# Designing a nanobody against a bacterial peptidyl-prolyl cis-trans isomerase

A surface that combines aromatic side chains, glycine-rich loops and scattered charges poses an awkward chemical problem. A binder must cover the nonpolar groups without crowding them, while replacing the hydrogen bonds that any buried polar groups lose with water. Here that surface belongs to a bacterial peptidyl-prolyl cis-trans isomerase, and the binder is a nanobody. All structures are computer models, and every effect on binding is predicted from them, not measured.

Target sequence: MSTDNVDELQVIDHTQGEGDEAVSGKSIVVHYSGWLYDEVGTDNKGSKFDSSLDRNDPFSFVLGAGMVIKGWDQGFAGMKVGGKRTLIIPADMGYGAAGAGGVIPPNATLVFEVELLEVRG

Starting nanobody: QVKLQESGGGLVQPGGSLRLSCASSVPVSRLRLMGWYRQAPGKQRELVAGILGDGRANYADSVKGRFTISRDDAKNTVFLQMNSLTTEDTAVYYCNAYLSMIRPGDDYWGQGTQVTVSS

A model of the two together, with the target as the first chain:
């Protein structure tokens, strides 16, 4: 059982973008990779559970619309195209007590590396 | 919309084997996570096995070493090989898939296939 109870979203900017800004209500296109949080892992990364980069398949969504996990709706805000971030997402902004398919355990903290590729409409 | 269809259930003696199949209406390469769950009469549904898009698998402790989940992208099918079956494995087995891990509620279920282990 994980006892990691990170209780707030952490946003760590690695690259500042120079293009259009991700604001609530806009459709954005991103690349991401996601890991379970591991306090002792390299860059706090445990098991990788998903990646759009591995598929070469950018992911799009409307920011702030509740169409993705809460940590994403809040974590992408203010990014500019070309930007890169790490998001450390507590369970209540991710998959909560339910987890997902046995791959994401209950109450798991998540680590995402994300890149903003495009802001649409 | 993802449609999942299980097959391969049936009656088998203790110690026997069965192979379940779950056919997907979309390429399995588009599914982020697929899995098998089971529900015995009067019990809650429980995870049996899961497989990620990159082929990594996880198993419930009760089936570890006896069951193997695998995927075949060319056939758009996920399999559950069940060996050394006991009467405790009797249940309806359901295939489950996530089209997206990031979108809440983007998971899909099959109708189920009955597995009965009885002498």
């Amino acid at each position: 059982m994980s006892t990691d109870n990170v209780d707030e979203l952490q946003v760590i900017d690695h690259t500042q973008g120079e293009g259009d800004e991700a604001v609530s209500g806009k459709s954005i296109v991103v690349h991401y990779s996601g890991w379970l949080y591991d306090e002792v892992g390299t860059d706090n990364k445990g098991s990788k559970f998903d990646s759009s980069l591995d598929r070469n398949d950018p992911f799009s969504f409307v920011l702030g619309a509740g169409m993705v996990i809460k940590g994403w709706d809040q974590g992408f805000a203010g990014m500019k195209v070309g930007g890169k971030r790490t998001l450390i997402i507590p369970a209540d902004m991710g998959y909560g007590a339910a987890g997902a398919g046995g791959v994401i355990p209950p109450n798991a903290t998540l680590v995402f590396e994300v890149e903003l590729l495009e802001v649409r409409g | 919309q993802v449609k999942l269809q299980e097959s391969g259930g049936g009656l088998v003696q203790p110690g026997g084997s069965l192979r379940l199949s779950c056919a997907s209406s979309v390429p399995v390469s588009r599914l982020r996570l697929m899995g098998w769950y089971r529900q015995a009469p009067g019990k809650q549904r429980e995870l049996v096995a899961g497989i990620l898009g990159d082929g990594r698998a996880n198993y419930a402790d009760s089936v570890k070493g006896r069951f193997t989940i695998s995927r075949d992208d060319a056939k758009n099918t996920v399999f559950l090989q069940m060996n050394s079956l006991t009467t405790e494995d009797t249940a309806v087995y359901y295939c489950n898939a996530y089209l997206s891990m990031i979108r809440p509620g983007d998971d899909y279920w099959g109708q189920g296939t009955q597995v009965t282990v009885s002498s």

Residues are numbered sequentially along each chain, not by an antibody scheme. Every edit is in the binder, and each mutant is made from, and compared with, the best design so far.

## M101W

The M101W mutant shows greatly reduced predicted binding. In the binder's CDR3 loop, Met101 touches target Ile104 and hydrogen-bonds through its backbone to target Tyr95. With tryptophan, the complex cannot be modelled reliably. A rigid double ring may be too large for a space that suits flexible methionine.

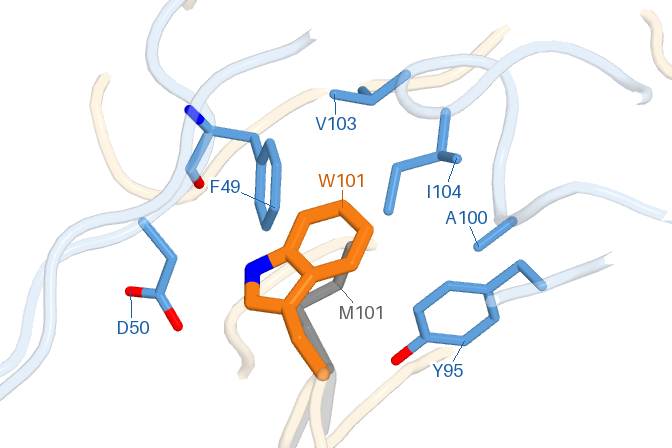
M101W near target Phe49, Asp50, Tyr95 and Ile104, with the old side chain in gray, the new one in orange and target residues in blue. These views use one predicted model apiece and draw its polar contacts as dashes; some don't hold up in repeat predictions, and the text doesn't count them.

## L52I and S100R

L52I and S100R together lower predicted binding. In CDR2, Leu52 lies against target Phe49 and Val103, whereas isoleucine keeps only Val103. In CDR3, Ser100 grazes target Phe59, while arginine rests against it and forms a salt bridge with target Asp57. The new ion pair does not rescue the mutant, and neither edit can be blamed separately.

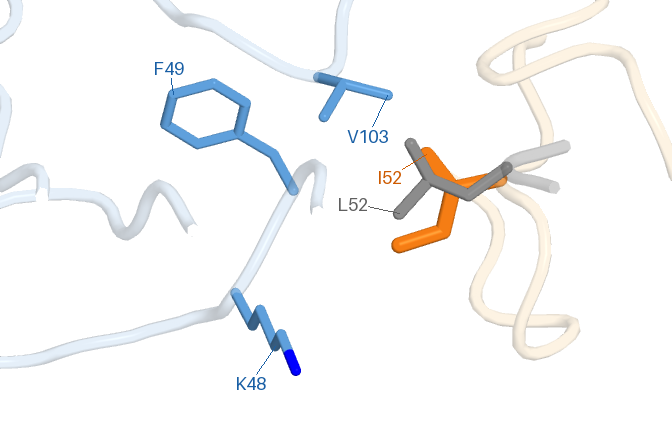
L52I beside target Lys48, Phe49 and Val103.

## I102F

I102F, within the binder's CDR3, is predicted to disfavor binding strongly. Ile102 sits among target Tyr32, Phe59, Val68, Trp72 and Phe112, and forms a backbone-to-backbone hydrogen bond with target Ile69. Phenylalanine yields no trustworthy model of the complex. Although the pocket is largely aromatic, it probably lacks the room or shape for another ring.

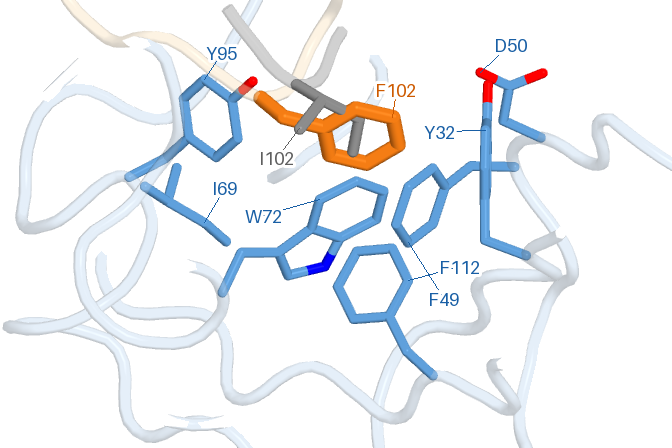
I102F among target Tyr32, Ile69, Trp72 and Phe112.

## L52F

What L52F does to predicted binding is weaken it severely. The binder's Leu52 fits against target Phe49 and Val103, but with phenylalanine the binder finds no dependable placement. Both side chains are hydrophobic, so the likely difficulty is the ring's size and flat shape.

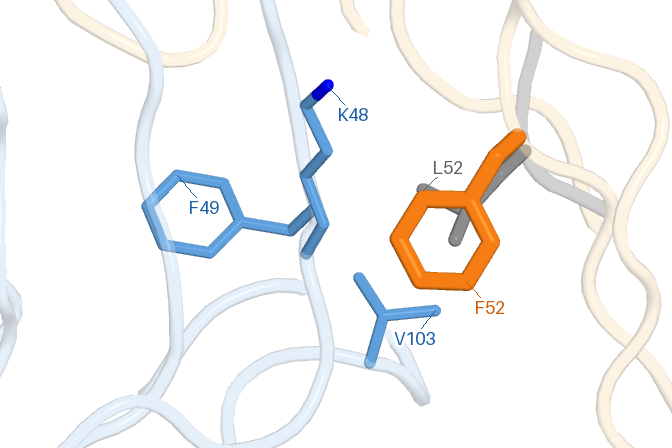
L52F beside target Lys48, Phe49 and Val103.

## R56G and M101F

When R56G and M101F are introduced together, predicted binding is weakened. Glycine in CDR2 gives up the hydrogen bond from Arg56 to the backbone of target Lys48. Phe101 keeps the backbone bond to target Tyr95 and trades target Ile104 for Phe49, Asp50, Ala100 and Val103. A single ring can therefore be accommodated, but its effect cannot be separated from that of losing the arginine.

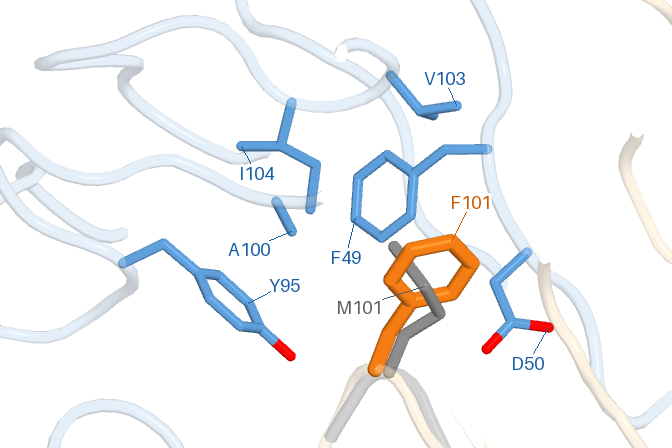
M101F among target Phe49, Asp50, Tyr95, Ala100 and Val103.

## L33E

Relative to the best design so far, L33E hardly alters the predicted association. In CDR1, Leu33 covers target Gly101 and Val103. Glutamate keeps Gly101, loses Val103 and hydrogen-bonds to the backbone of target Gly102, while the binder's framework residue Leu47 loses touch with Gly101. The polar gain may offset the nonpolar losses. Leucine is retained.

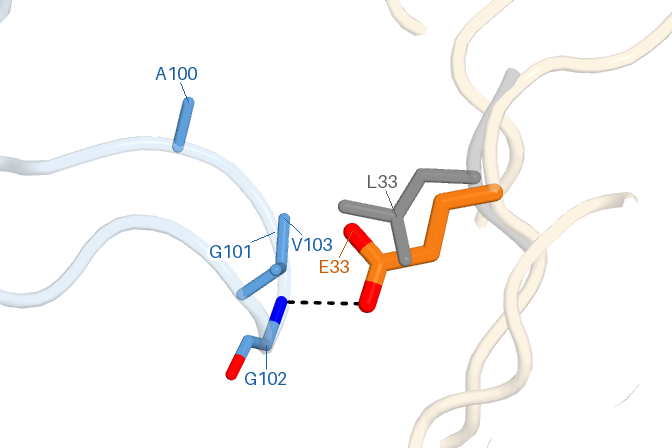
L33E at the target loop from Ala100 to Val103.

## L33Y

The L33Y mutant shows reduced predicted binding. Tyrosine keeps leucine's contacts with target Gly101 and Val103, and both touches target Gly102 and hydrogen-bonds to its backbone. The binder's Tyr37 also bonds to that backbone, while its Leu47 leaves Gly101. The added contacts would suggest a gain, so they do not explain the result.

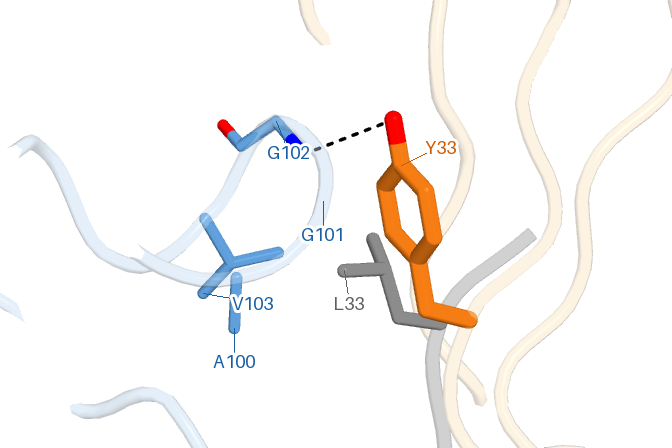
L33Y beside target Gly101, Gly102 and Val103.

## Y98P

Y98P on the binder sends predicted binding sharply down. Tyr98, in CDR3, rests against target Ala100, and the proline mutant gives no credible bound structure. Proline removes the ring, restricts the backbone and lacks an amide hydrogen, so it may distort the loop that carries the binder's Ile102.

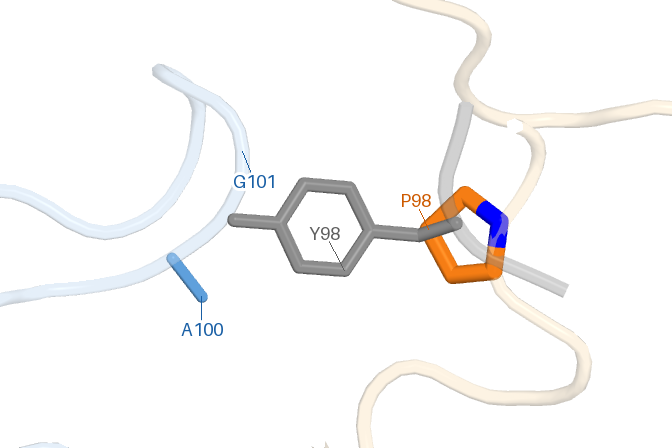
Y98P near target Ala100 and Gly101.

## R103I

R103I, within the binder's CDR3, has an essentially neutral influence on predicted binding. Arg103 leans on target Phe59 and hydrogen-bonds to the backbone of target Ser60. Isoleucine keeps only the Phe59 contact, while the binder's Met101 reaches target Asp50 and its Pro104 reaches target Ile69. The charge and hydrogen bond appear replaceable, but without a gain arginine stays.

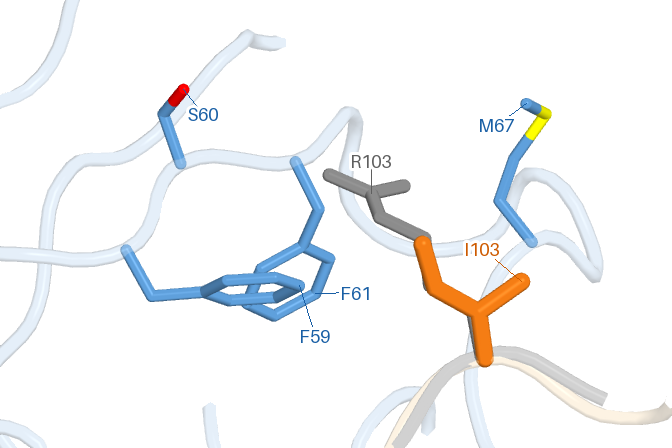
R103I near target Phe59, Ser60, Phe61 and Met67.

## I102T

What I102T does to predicted binding is weaken it. Threonine is branched like isoleucine, but smaller and polar. It loses the contacts with the target's aromatic pocket and the backbone bond to target Ile69, showing instead a backbone bond to target Tyr95. Taken with I102F, this suggests that the pocket needs a nonpolar side chain of closely matched size.

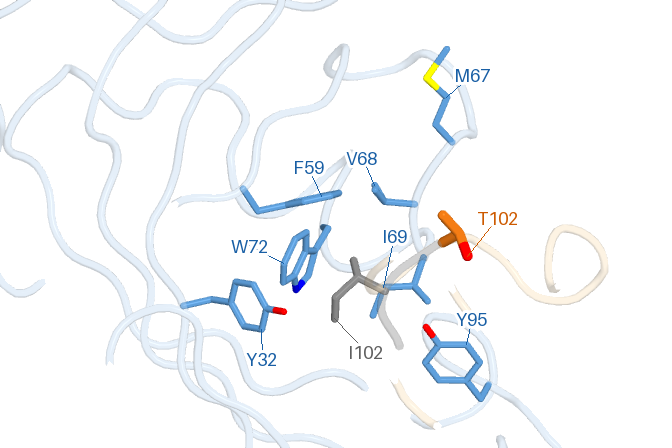
I102T among target Tyr32, Phe59, Val68, Ile69, Trp72 and Tyr95.

## S100I

When S100I is introduced, predicted binding is weakened. Isoleucine makes firm contact with target Phe59, which serine only brushes, but its neighbors rearrange. The binder's Arg103 moves from target Phe59 and Ser60 to Met67, and its Ile102 loses target Tyr32. Extra bulk here may unsettle CDR3, which would also fit the earlier mutant containing S100R.

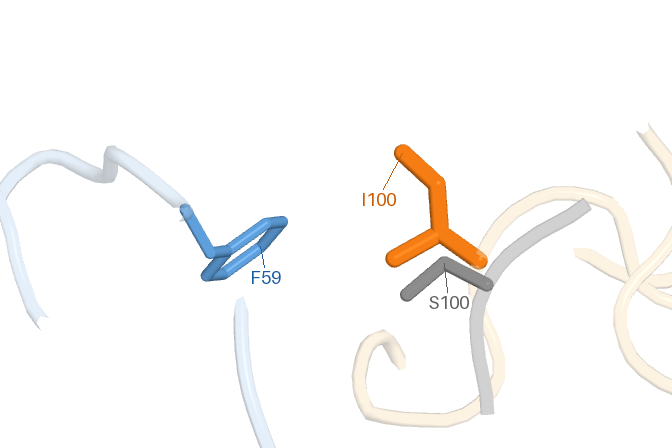
S100I beside target Phe59.

## L33F

Relative to the best design so far, L33F weakens the predicted association. Phenylalanine touches target Gly101 and Val103, just as leucine does. The binder's Tyr98 gains contact with Gly101 and its Leu47 loses it, but the same exchange occurs in the neutral L33E mutant. The contacts thus offer no clear explanation.

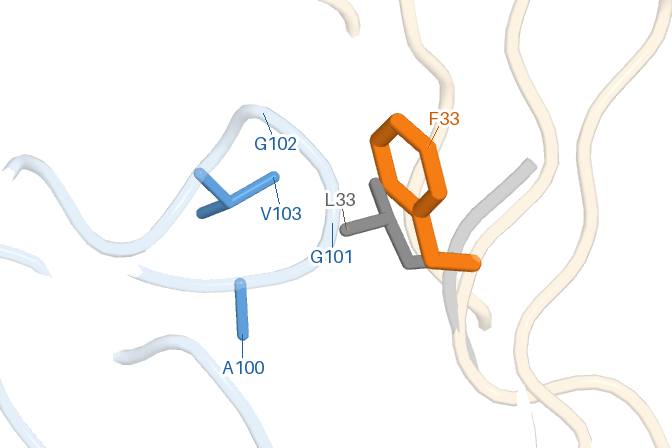
L33F beside target Gly101 and Val103.

## L33W

The L33W mutant shows reduced predicted binding. Tryptophan extends leucine's coverage of target Gly101 and Val103 to Gly102, and hydrogen-bonds to the Gly101 backbone. Tyrosine, phenylalanine and tryptophan all fare worse here while glutamate does not, suggesting that this target loop tolerates a slender side chain better than a ring.

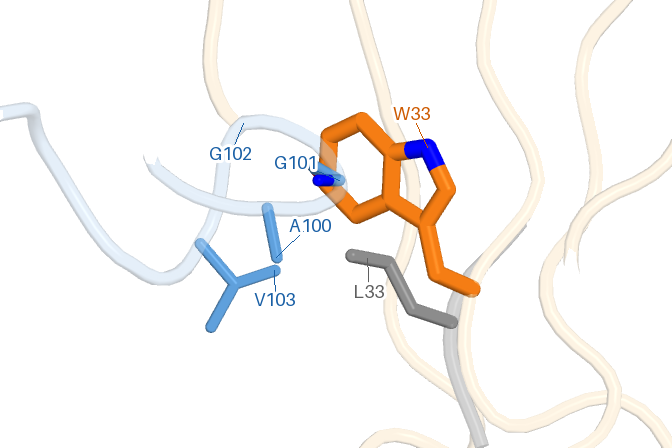
L33W at the target loop from Ala100 to Val103.

## D107Q

D107Q on the binder sends predicted binding up. Neither aspartate nor glutamine at this CDR3 position makes a lasting contact with the target, so direct interactions do not explain the gain. Removing a negative charge might help against an acidic target, or might change the loop's preferred shape. D107Q is carried forward into the best design so far.

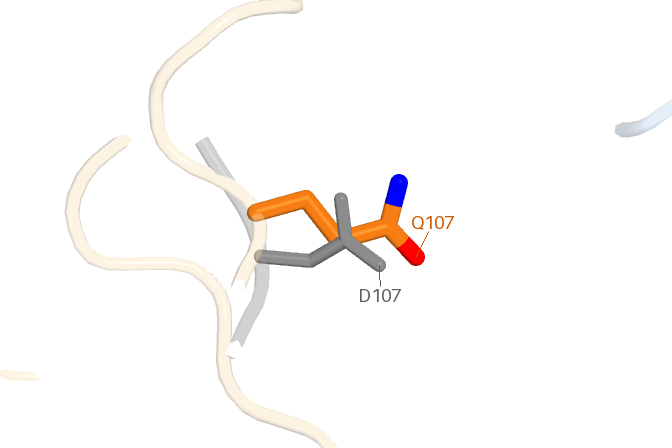
D107Q, with no target residue close enough to be drawn.

## L52A

L52A, within the binder's CDR2, is predicted to disfavor binding. In the design carrying D107Q, Leu52 rests on target Val103, which alanine can only just reach. The loss of nonpolar contact is the likely cost. Since phenylalanine also fares poorly, leucine seems to offer a suitable intermediate size.

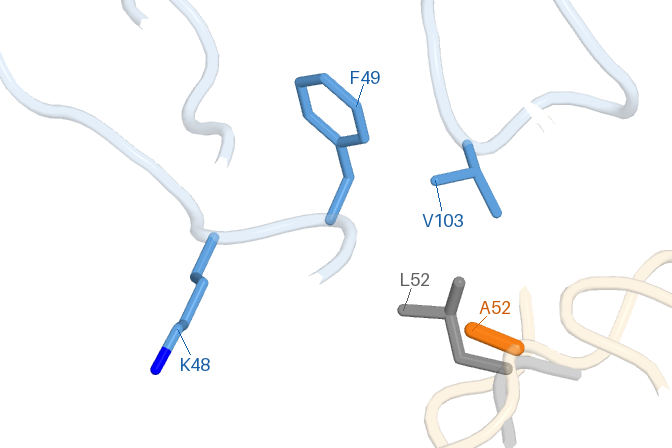
L52A near target Lys48, Phe49 and Val103.

## M101D and P104L

What M101D and P104L together do to predicted binding is weaken it drastically. The binder's Met101 now touches target Phe49 and Ile104, and its Pro104 lies against target Val68. The mutant cannot be placed with any certainty. Aspartate would bring negative charge into nonpolar surroundings near target Asp50, and leucine would remove proline's restraint on CDR3. Either edit, or both, could be responsible.

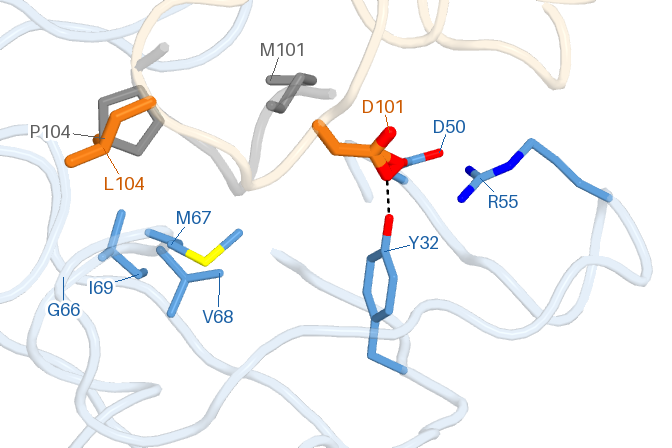
M101D and P104L, with target Tyr32, Asp50, Arg55, Met67, Val68 and Ile69.

## N58A and M101L

When N58A and M101L are introduced together, predicted binding is improved. In CDR2, Asn58 only skims target Gly101, Gly102 and Val103, whereas alanine settles against the latter two. Leu101 exchanges target Phe49 and Ile104 for Asp50 and keeps the backbone bond to target Tyr95. The binder's Leu33 also gains target Ala100, and its Leu47 gains target Gly102. A smaller residue at position 58 may let the target loop approach more closely, though the credit cannot be divided. Both edits are carried forward.

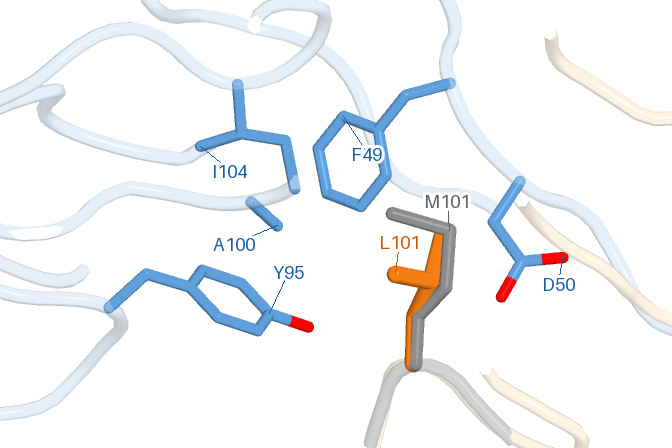
M101L among target Phe49, Asp50, Tyr95, Ala100 and Ile104.

## D54N

Relative to the best design so far, D54N strengthens the predicted association. Asp54, in CDR2, has no persistent target contact, and asparagine only brushes target Lys48. The binder's Pro104 gains target Ile69, while its Leu47 loses target Gly102. These small shifts do not clearly explain the gain. As with D107Q, removing negative charge may help, even though a target lysine is nearby. D54N is kept.

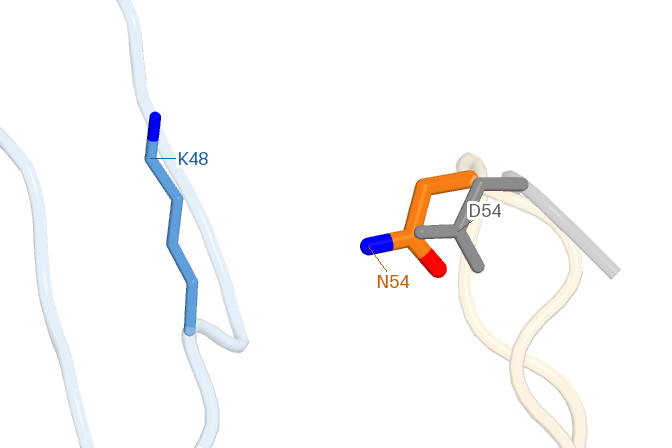
D54N near target Lys48.

## The resulting design

The best design overall combines D54N, N58A, M101L and D107Q. Its predicted binding is far better than that of the starting nanobody, and its interface is modelled with confidence.

Final nanobody: QVKLQESGGGLVQPGGSLRLSCASSVPVSRLRLMGWYRQAPGKQRELVAGILGNGRAAYADSVKGRFTISRDDAKNTVFLQMNSLTTEDTAVYYCNAYLSLIRPGDQYWGQGTQVTVSS

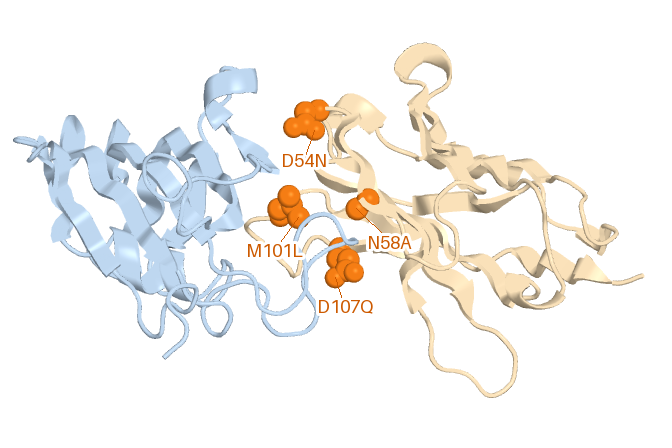
The final complex, with the target in pale blue, the binder in pale orange and the side chains that differ from the start as orange spheres.

## What this target wants from a binder

The predictions favor an interface centered on the binder's Ile102, which fills the pocket of target Tyr32, Phe59, Val68, Trp72 and Phe112 and bonds to the Ile69 backbone. Elsewhere in CDR3, they favor tyrosine at position 98, a small residue at 100 and a medium-sized nonpolar side chain at 101. Position 103 accepts arginine or isoleucine against target Phe59. The binder's Pro104 and Arg56 are retained, although neither is tested alone.

Along the target loop from Ala100 to Val103, the predictions favor modest side chains on the binder: leucine at 52, leucine or glutamate at 33, and alanine at 58, which is supported only alongside Leu101. At the peripheral positions 54 and 107, neutral amides are preferred to aspartate.

The edits to avoid, by these predictions, are aromatic rings at binder positions 33, 52 and 102, tryptophan at 101, proline at 98, added bulk at 100, and alanine at 52 or threonine at 102. Overall, the models favor side chains that fit the available space, and extra contacts alone do not ensure a gain.